# Mutating a minibinder against a bacterial peroxiredoxin

Target, a bacterial thioredoxin-dependent peroxiredoxin: MATILTEGQKAPDFKGKDQNGKTVSLKDKKKKKLVLFFYSEDGSPTCTIEACNLRDNYALLKKNGFEVVGVSPDSEKSHKKFETKYSLPFTLVADESHDIVNKYGVWGEKQMFGNHYMGVHRTTFVIDEKGIIRKIFLKPKNKAHAEEIIKEWAKLNS

Starting binder, 64 residues: QILFDFFDEDEIEEDLNEEMAEEVFRRFEKLIRKRASGKFSPEVLYRLEWDFEAIVVEVLEEDQ

The target site offered a hydrophobic patch at Met112, Phe113 and Tyr117, a stretch around Ser44, Pro45 and Thr46, and a lysine-rich loop from Lys139 to Lys143. The binder met it with three helices and their connecting loops. All structures and binding effects here were computed, not measured.

## The edges of the interface

With serine in place of Ile12, arginine in place of Glu13 and isoleucine in place of Ala54, the predicted outcome was a loss of binding. The original residues had only grazed the target's lysine-rich loop and Pro45. The variant could not be placed reliably, so its contacts offered no explanation, and the starting binder remained the working design.

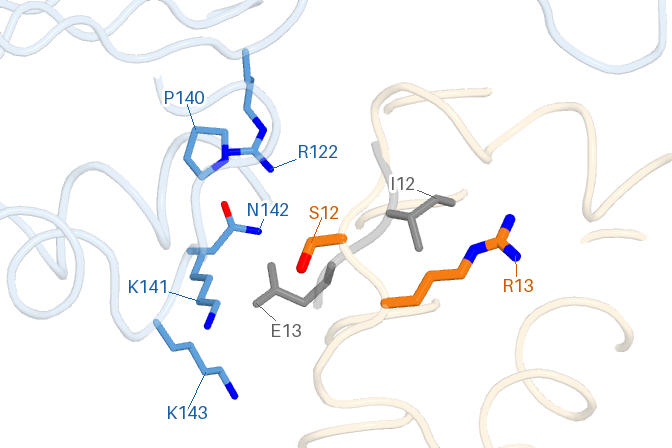
Arg13 and Ser12 (orange) in place of Glu13 and Ile12 (gray), with target Arg122 and Pro140 to Lys143 (blue). Only one of the repeated predictions is pictured each time, with dashes for its possible hydrogen bonds; the text follows the consensus of the predictions, so the two can differ.

Serine in place of Glu29 boosted predicted affinity. The glutamate, in the second helix, had made no lasting contact, whereas serine brushed target Phe113, and binder Glu11 gained a hydrogen bond to target His121. A small, uncharged residue may have been a better neighbour for the aromatic ring. Ser29 entered the working design.

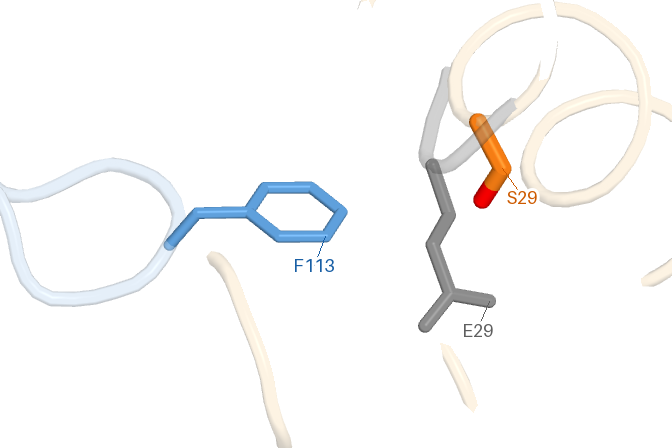
Serine in place of Glu29, with target Phe113.

## The face of the third helix

Where histidine stood in place of Tyr46, methionine in place of Leu48 and tryptophan in place of Ala54, modelled affinity slipped. Leu48 had rested against target Met112, Ala54 had skimmed target Pro45, and Tyr46 had lacked a steady partner. No dependable pose emerged. Both variants that enlarged Ala54 had lost their pose, suggesting limited room there, though neither isolated that mutation.

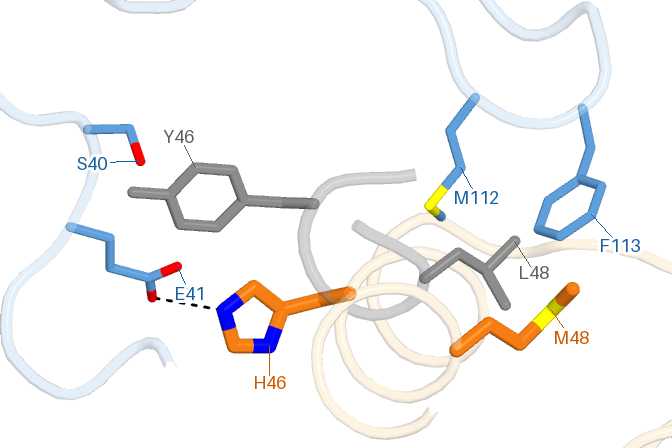
His46 and Met48 in place of tyrosine and leucine, with target Ser40, Glu41, Met112 and Phe113.

Tyrosine in place of Phe7, with alanine in place of Glu53: probably a worse binder, by prediction. Phe7 had lain against target Met112 and Phe113, while Glu53 had hydrogen-bonded to target Ser44 and the Thr46 backbone. Alanine cannot make those bonds, and tyrosine adds a hydroxyl beside a greasy patch. Either could have hurt, but the variant's placement was too uncertain to tell.

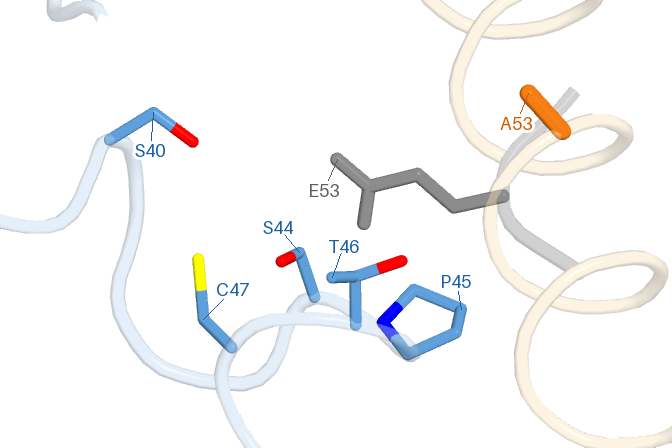
Alanine in place of Glu53, overlaid on the earlier pose, with target Ser44, Pro45 and Thr46.

## The binder's first loop

With methionine in place of Phe7, serine in place of Asp8, leucine in place of Glu11 and valine in place of Ile32, the binder was predicted to grip better. Met7 kept contact with target Met112 but not Phe113, which Val32 now grazed. Ser8 added a backbone-to-backbone hydrogen bond with target Gln111. Leu11 traded polar links to target Lys110 and His121 for packing against Lys110 and Met112. Backbone pairing and nonpolar contact may have outweighed the lost salt bridge. All four mutations were carried forward.

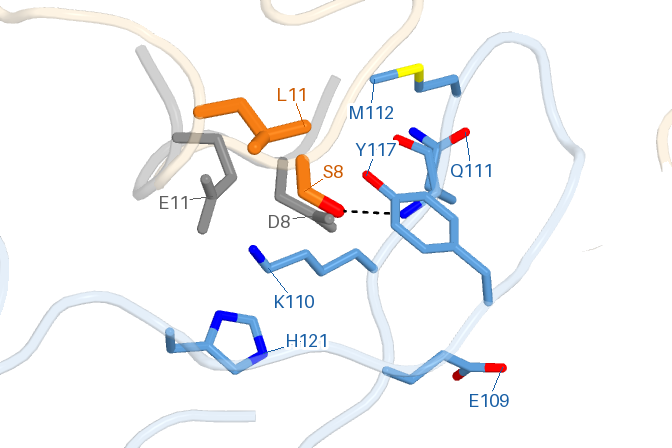
Ser8 and Leu11 in place of aspartate and glutamate, with target Lys110, Gln111, Met112 and His121.

The variant with proline in place of Glu13 and glutamate in place of Asp15 gained computed affinity. Proline gave up a salt bridge to target Arg122 and a hydrogen bond to Asn142. Unlike the aspartate, Glu15 reached the target, lying against Lys141 and hydrogen-bonding to Asn142 and the Lys143 backbone. Its extra length plausibly helped, and proline may have stiffened the loop. Both were kept.

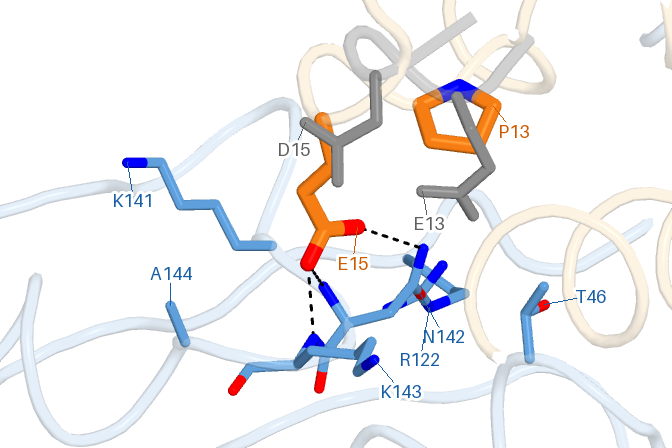
Glu15 and Pro13 in place of aspartate and glutamate, with target Arg122 and Lys141 to Ala144.

The predicted outcome of leucine in place of Met7, aspartate in place of Ser8 and aspartate in place of Glu14 was no real change. Leu7 still met target Met112, and Asp14 added a salt bridge to target Lys139. Asp8 picked up contact with target Lys110 as Leu11 lost it. The working design stood.

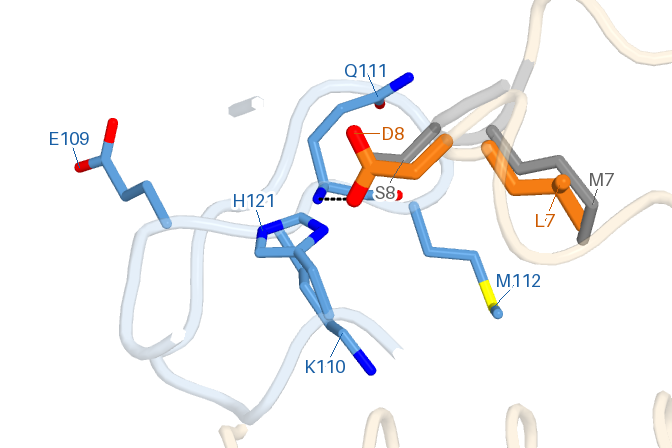
Asp8 and Leu7 in place of serine and methionine, with target Lys110, Gln111 and Met112.

## Around target Pro45 and Asn142

Isoleucine in place of Val57 compromised predicted affinity. Valine had touched target Pro45, Thr46 and Ile49; isoleucine lost Thr46, and binder Glu15 loosened its hold on target Lys141 and Asn142. The larger side chain may have nudged the binder out of position in this background.

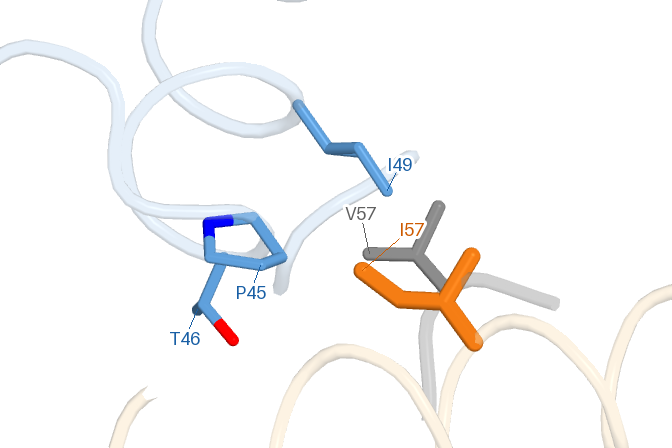
Isoleucine in place of Val57, with target Pro45, Thr46 and Ile49.

Where isoleucine went in place of Glu9, glutamine in place of Glu15 and alanine in place of Val56, computed affinity fell. Position 9 lost its salt bridge to target Lys139, position 15 its hydrogen bonds to the same loop, and position 56 its packing against target Thr46. Any of these losses could have contributed.

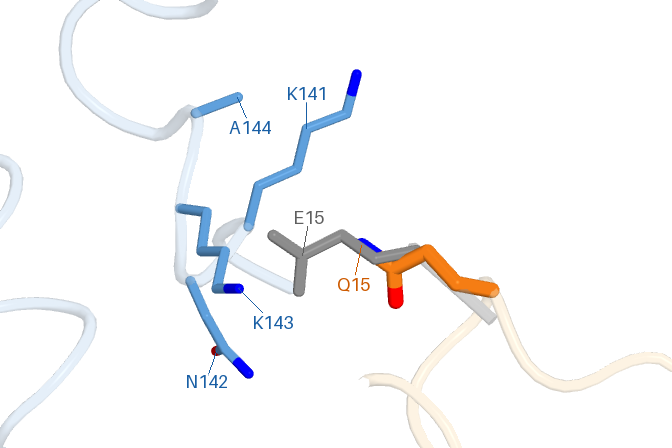
Glutamine in place of Glu15, with target Lys141 to Ala144.

Glutamine in place of both Asp5 and Trp50, with tryptophan in place of both Glu15 and Leu60: a far worse binder, by prediction. Trp50 had spread across target Glu41, Gly43, Ser44 and Pro45, whereas glutamine only hydrogen-bonded to Glu41. Trp15 and Trp60 lost hydrogen bonds to the target's lysine-rich loop, and position 5 had little contact either way. Removing the broad ring was a likely cost, though not an isolated one.

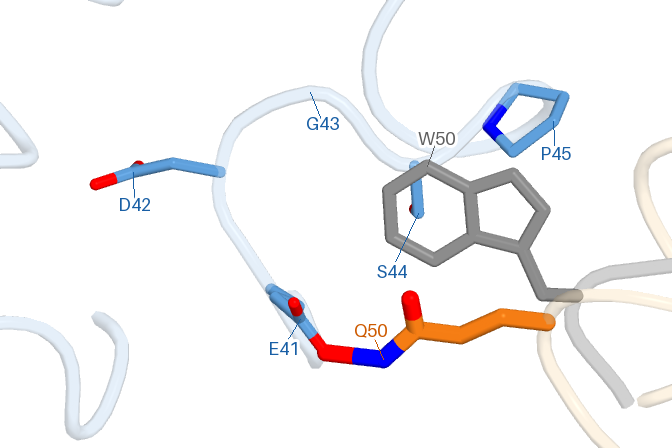
Glutamine in place of Trp50, with target Glu41 to Pro45.

## Target Met112, Lys139 and Tyr117

With leucine alone in place of Met7, the modelled grip was about the same. Leucine kept target Met112 and reached Phe113, while other contacts came and went. The two similarly sized nonpolar residues appeared interchangeable, and Met7 stayed.

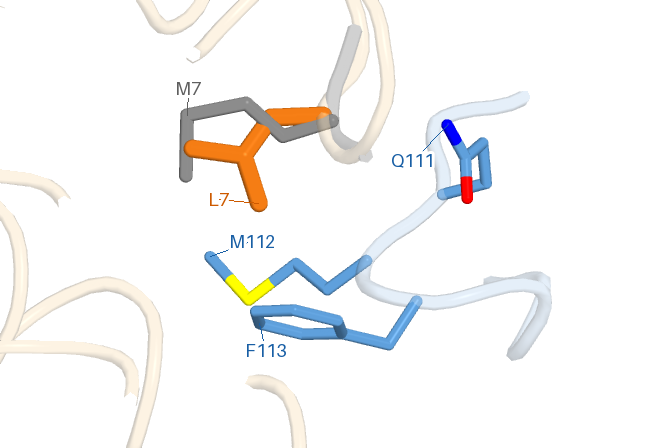
Leucine in place of Met7, with target Gln111, Met112 and Phe113.

The variant with proline in place of Glu9 was expected to keep the working design's affinity. A salt bridge to target Lys139 gave way to a backbone hydrogen bond with the same residue, perhaps an even exchange. It was not adopted.

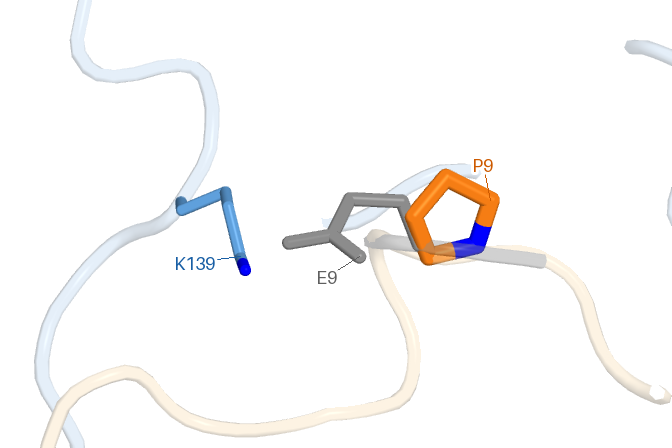
Proline in place of Glu9, with target Lys139.

The computed outcome of aspartate in place of Glu14, arginine in place of Tyr46 and isoleucine in place of Val57 was a gain in binding. Asp14 added a salt bridge to target Lys139. Arg46 stayed against target Tyr117 but lost tyrosine's hydrogen bond to the Met118 backbone. Ile57 again lost target Thr46, and binder Glu15 again shed contacts. Since Asp14 had appeared in a neutral variant and Ile57 alone had hurt, Arg46 or the combination may have mattered; the contacts did not settle it. All three joined the working design.

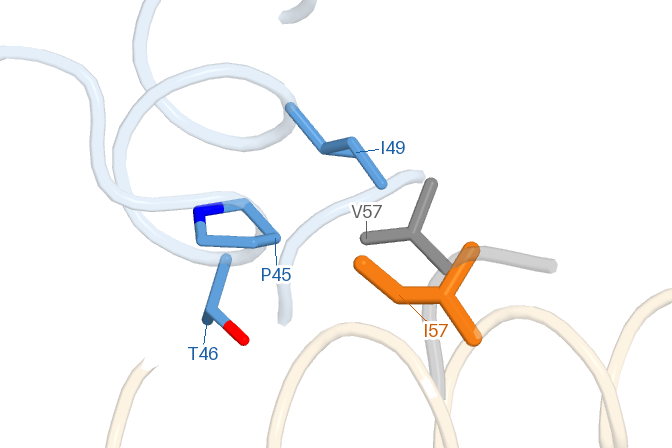
Isoleucine in place of Val57, with target Pro45, Thr46 and Ile49.

## Target Phe113 and Lys143

Glutamate in place of Phe6, leucine in place of Ile12 and glutamine in place of Glu61 severely compromised predicted affinity. Glu6 kept the backbone hydrogen bond to target Phe113 but lost the packing against it. Leu12 preserved a backbone bond to target Lys139, and Gln61 lost the salt bridge to target Lys143. Putting a charge beside the hydrophobic patch seemed the likeliest cost.

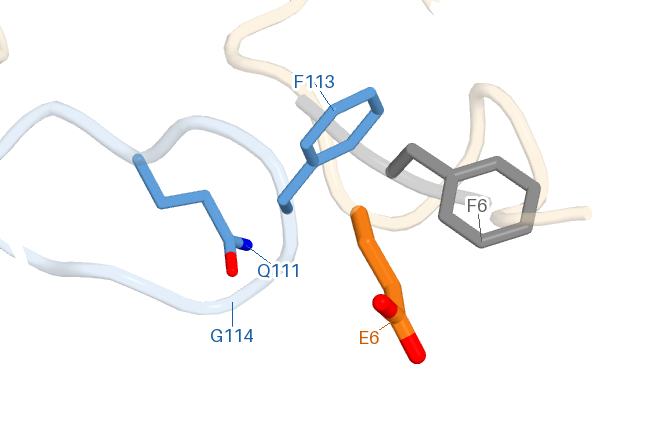
Glutamate in place of Phe6, with target Gln111, Phe113 and Gly114.

Where tryptophan stood in place of Glu61, modelled affinity was preserved. The ring lay against target Lys143 instead of pairing with its charge, suggesting that the salt bridge was replaceable. Glu61 was retained.

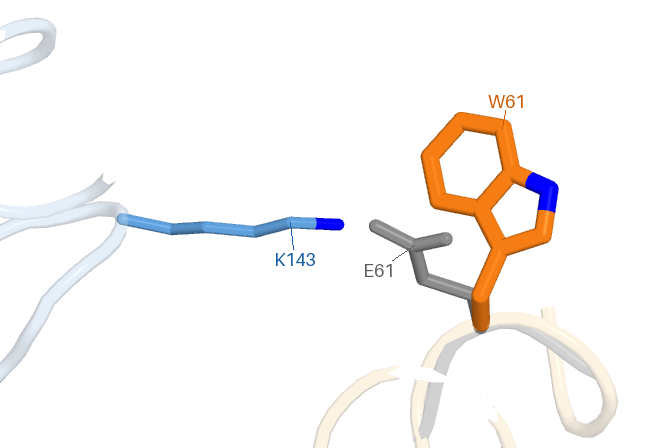
Tryptophan in place of Glu61, with target Lys143.

Leucine in place of Met7, in the updated working design: probably a neutral change, as computed. Either side chain gave target Met112 a nonpolar partner, and methionine remained.

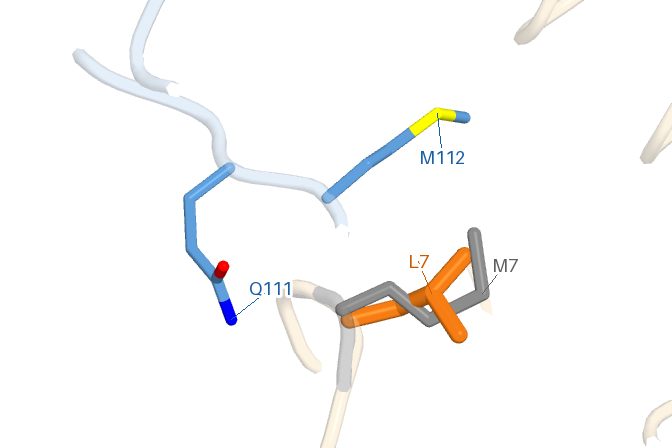
Leucine in place of Met7, with target Gln111 and Met112.

With glutamate in place of Phe6, methionine in place of Val32, phenylalanine in place of Arg46 and leucine in place of Glu61, the predicted grip was far worse. Glu6 and Met32 both still touched target Phe113, Phe46 moved from target Tyr117 to Glu41, and Leu61 lost the salt bridge to target Lys143. The contacts hardly explained so large a drop. Glu6 was again suspect, although both variants carrying it had also altered Glu61.

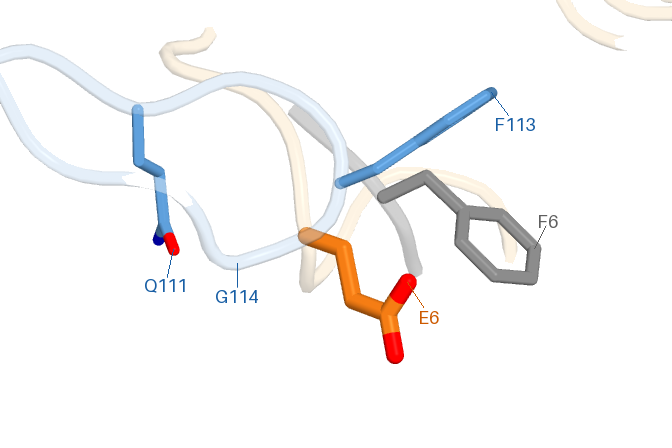
Glutamate in place of Phe6, with target Gln111, Phe113 and Gly114.

## The whole interface

The best design carried Met7, Ser8, Leu11, Pro13, Asp14, Glu15, Ser29, Val32, Arg46 and Ile57. It was predicted to bind far better than the start, with a confidently modelled interface.

Final sequence: QILFDFMSEDLIPDELNEEMAEEVFRRFSKLVRKRASGKFSPEVLRRLEWDFEAIVIEVLEEDQ

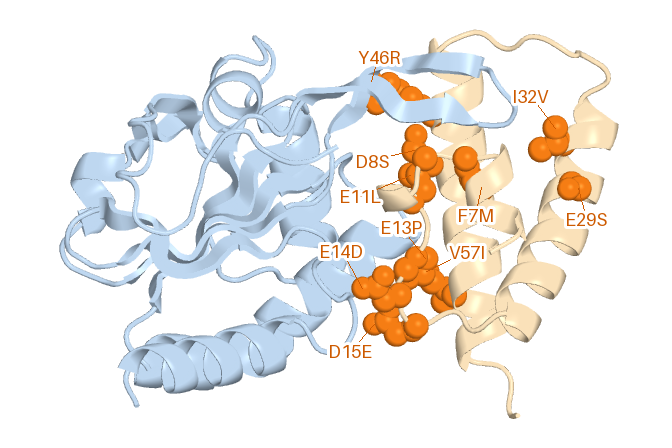
The final complex, with the target pale blue, the binder pale orange and side chains differing from the start as orange spheres.

The predictions favored nonpolar cover for target Met112 and Phe113, supplied by binder Phe6, Leu11, Phe25, Phe28, Val32 and either methionine or leucine at position 7, with small, neutral Ser29 nearby. Around target Ser44 and Pro45, they favored designs keeping the binder's broad Trp50 ring and hydrogen-bonding Glu53. Polar links completed the interface: binder Ser8 to the target Gln111 backbone, and binder Glu49, Asp14 and Glu61 to target Lys110, Lys139 and Lys143, respectively. Position 9 tolerated proline and position 61 tryptophan, while isoleucine at 57 succeeded only in combination.

The predictions disfavored variants that put an acid at binder position 6, enlarged Ala54, or trimmed Trp50 or Glu53, though each of those mutations was seen only alongside others.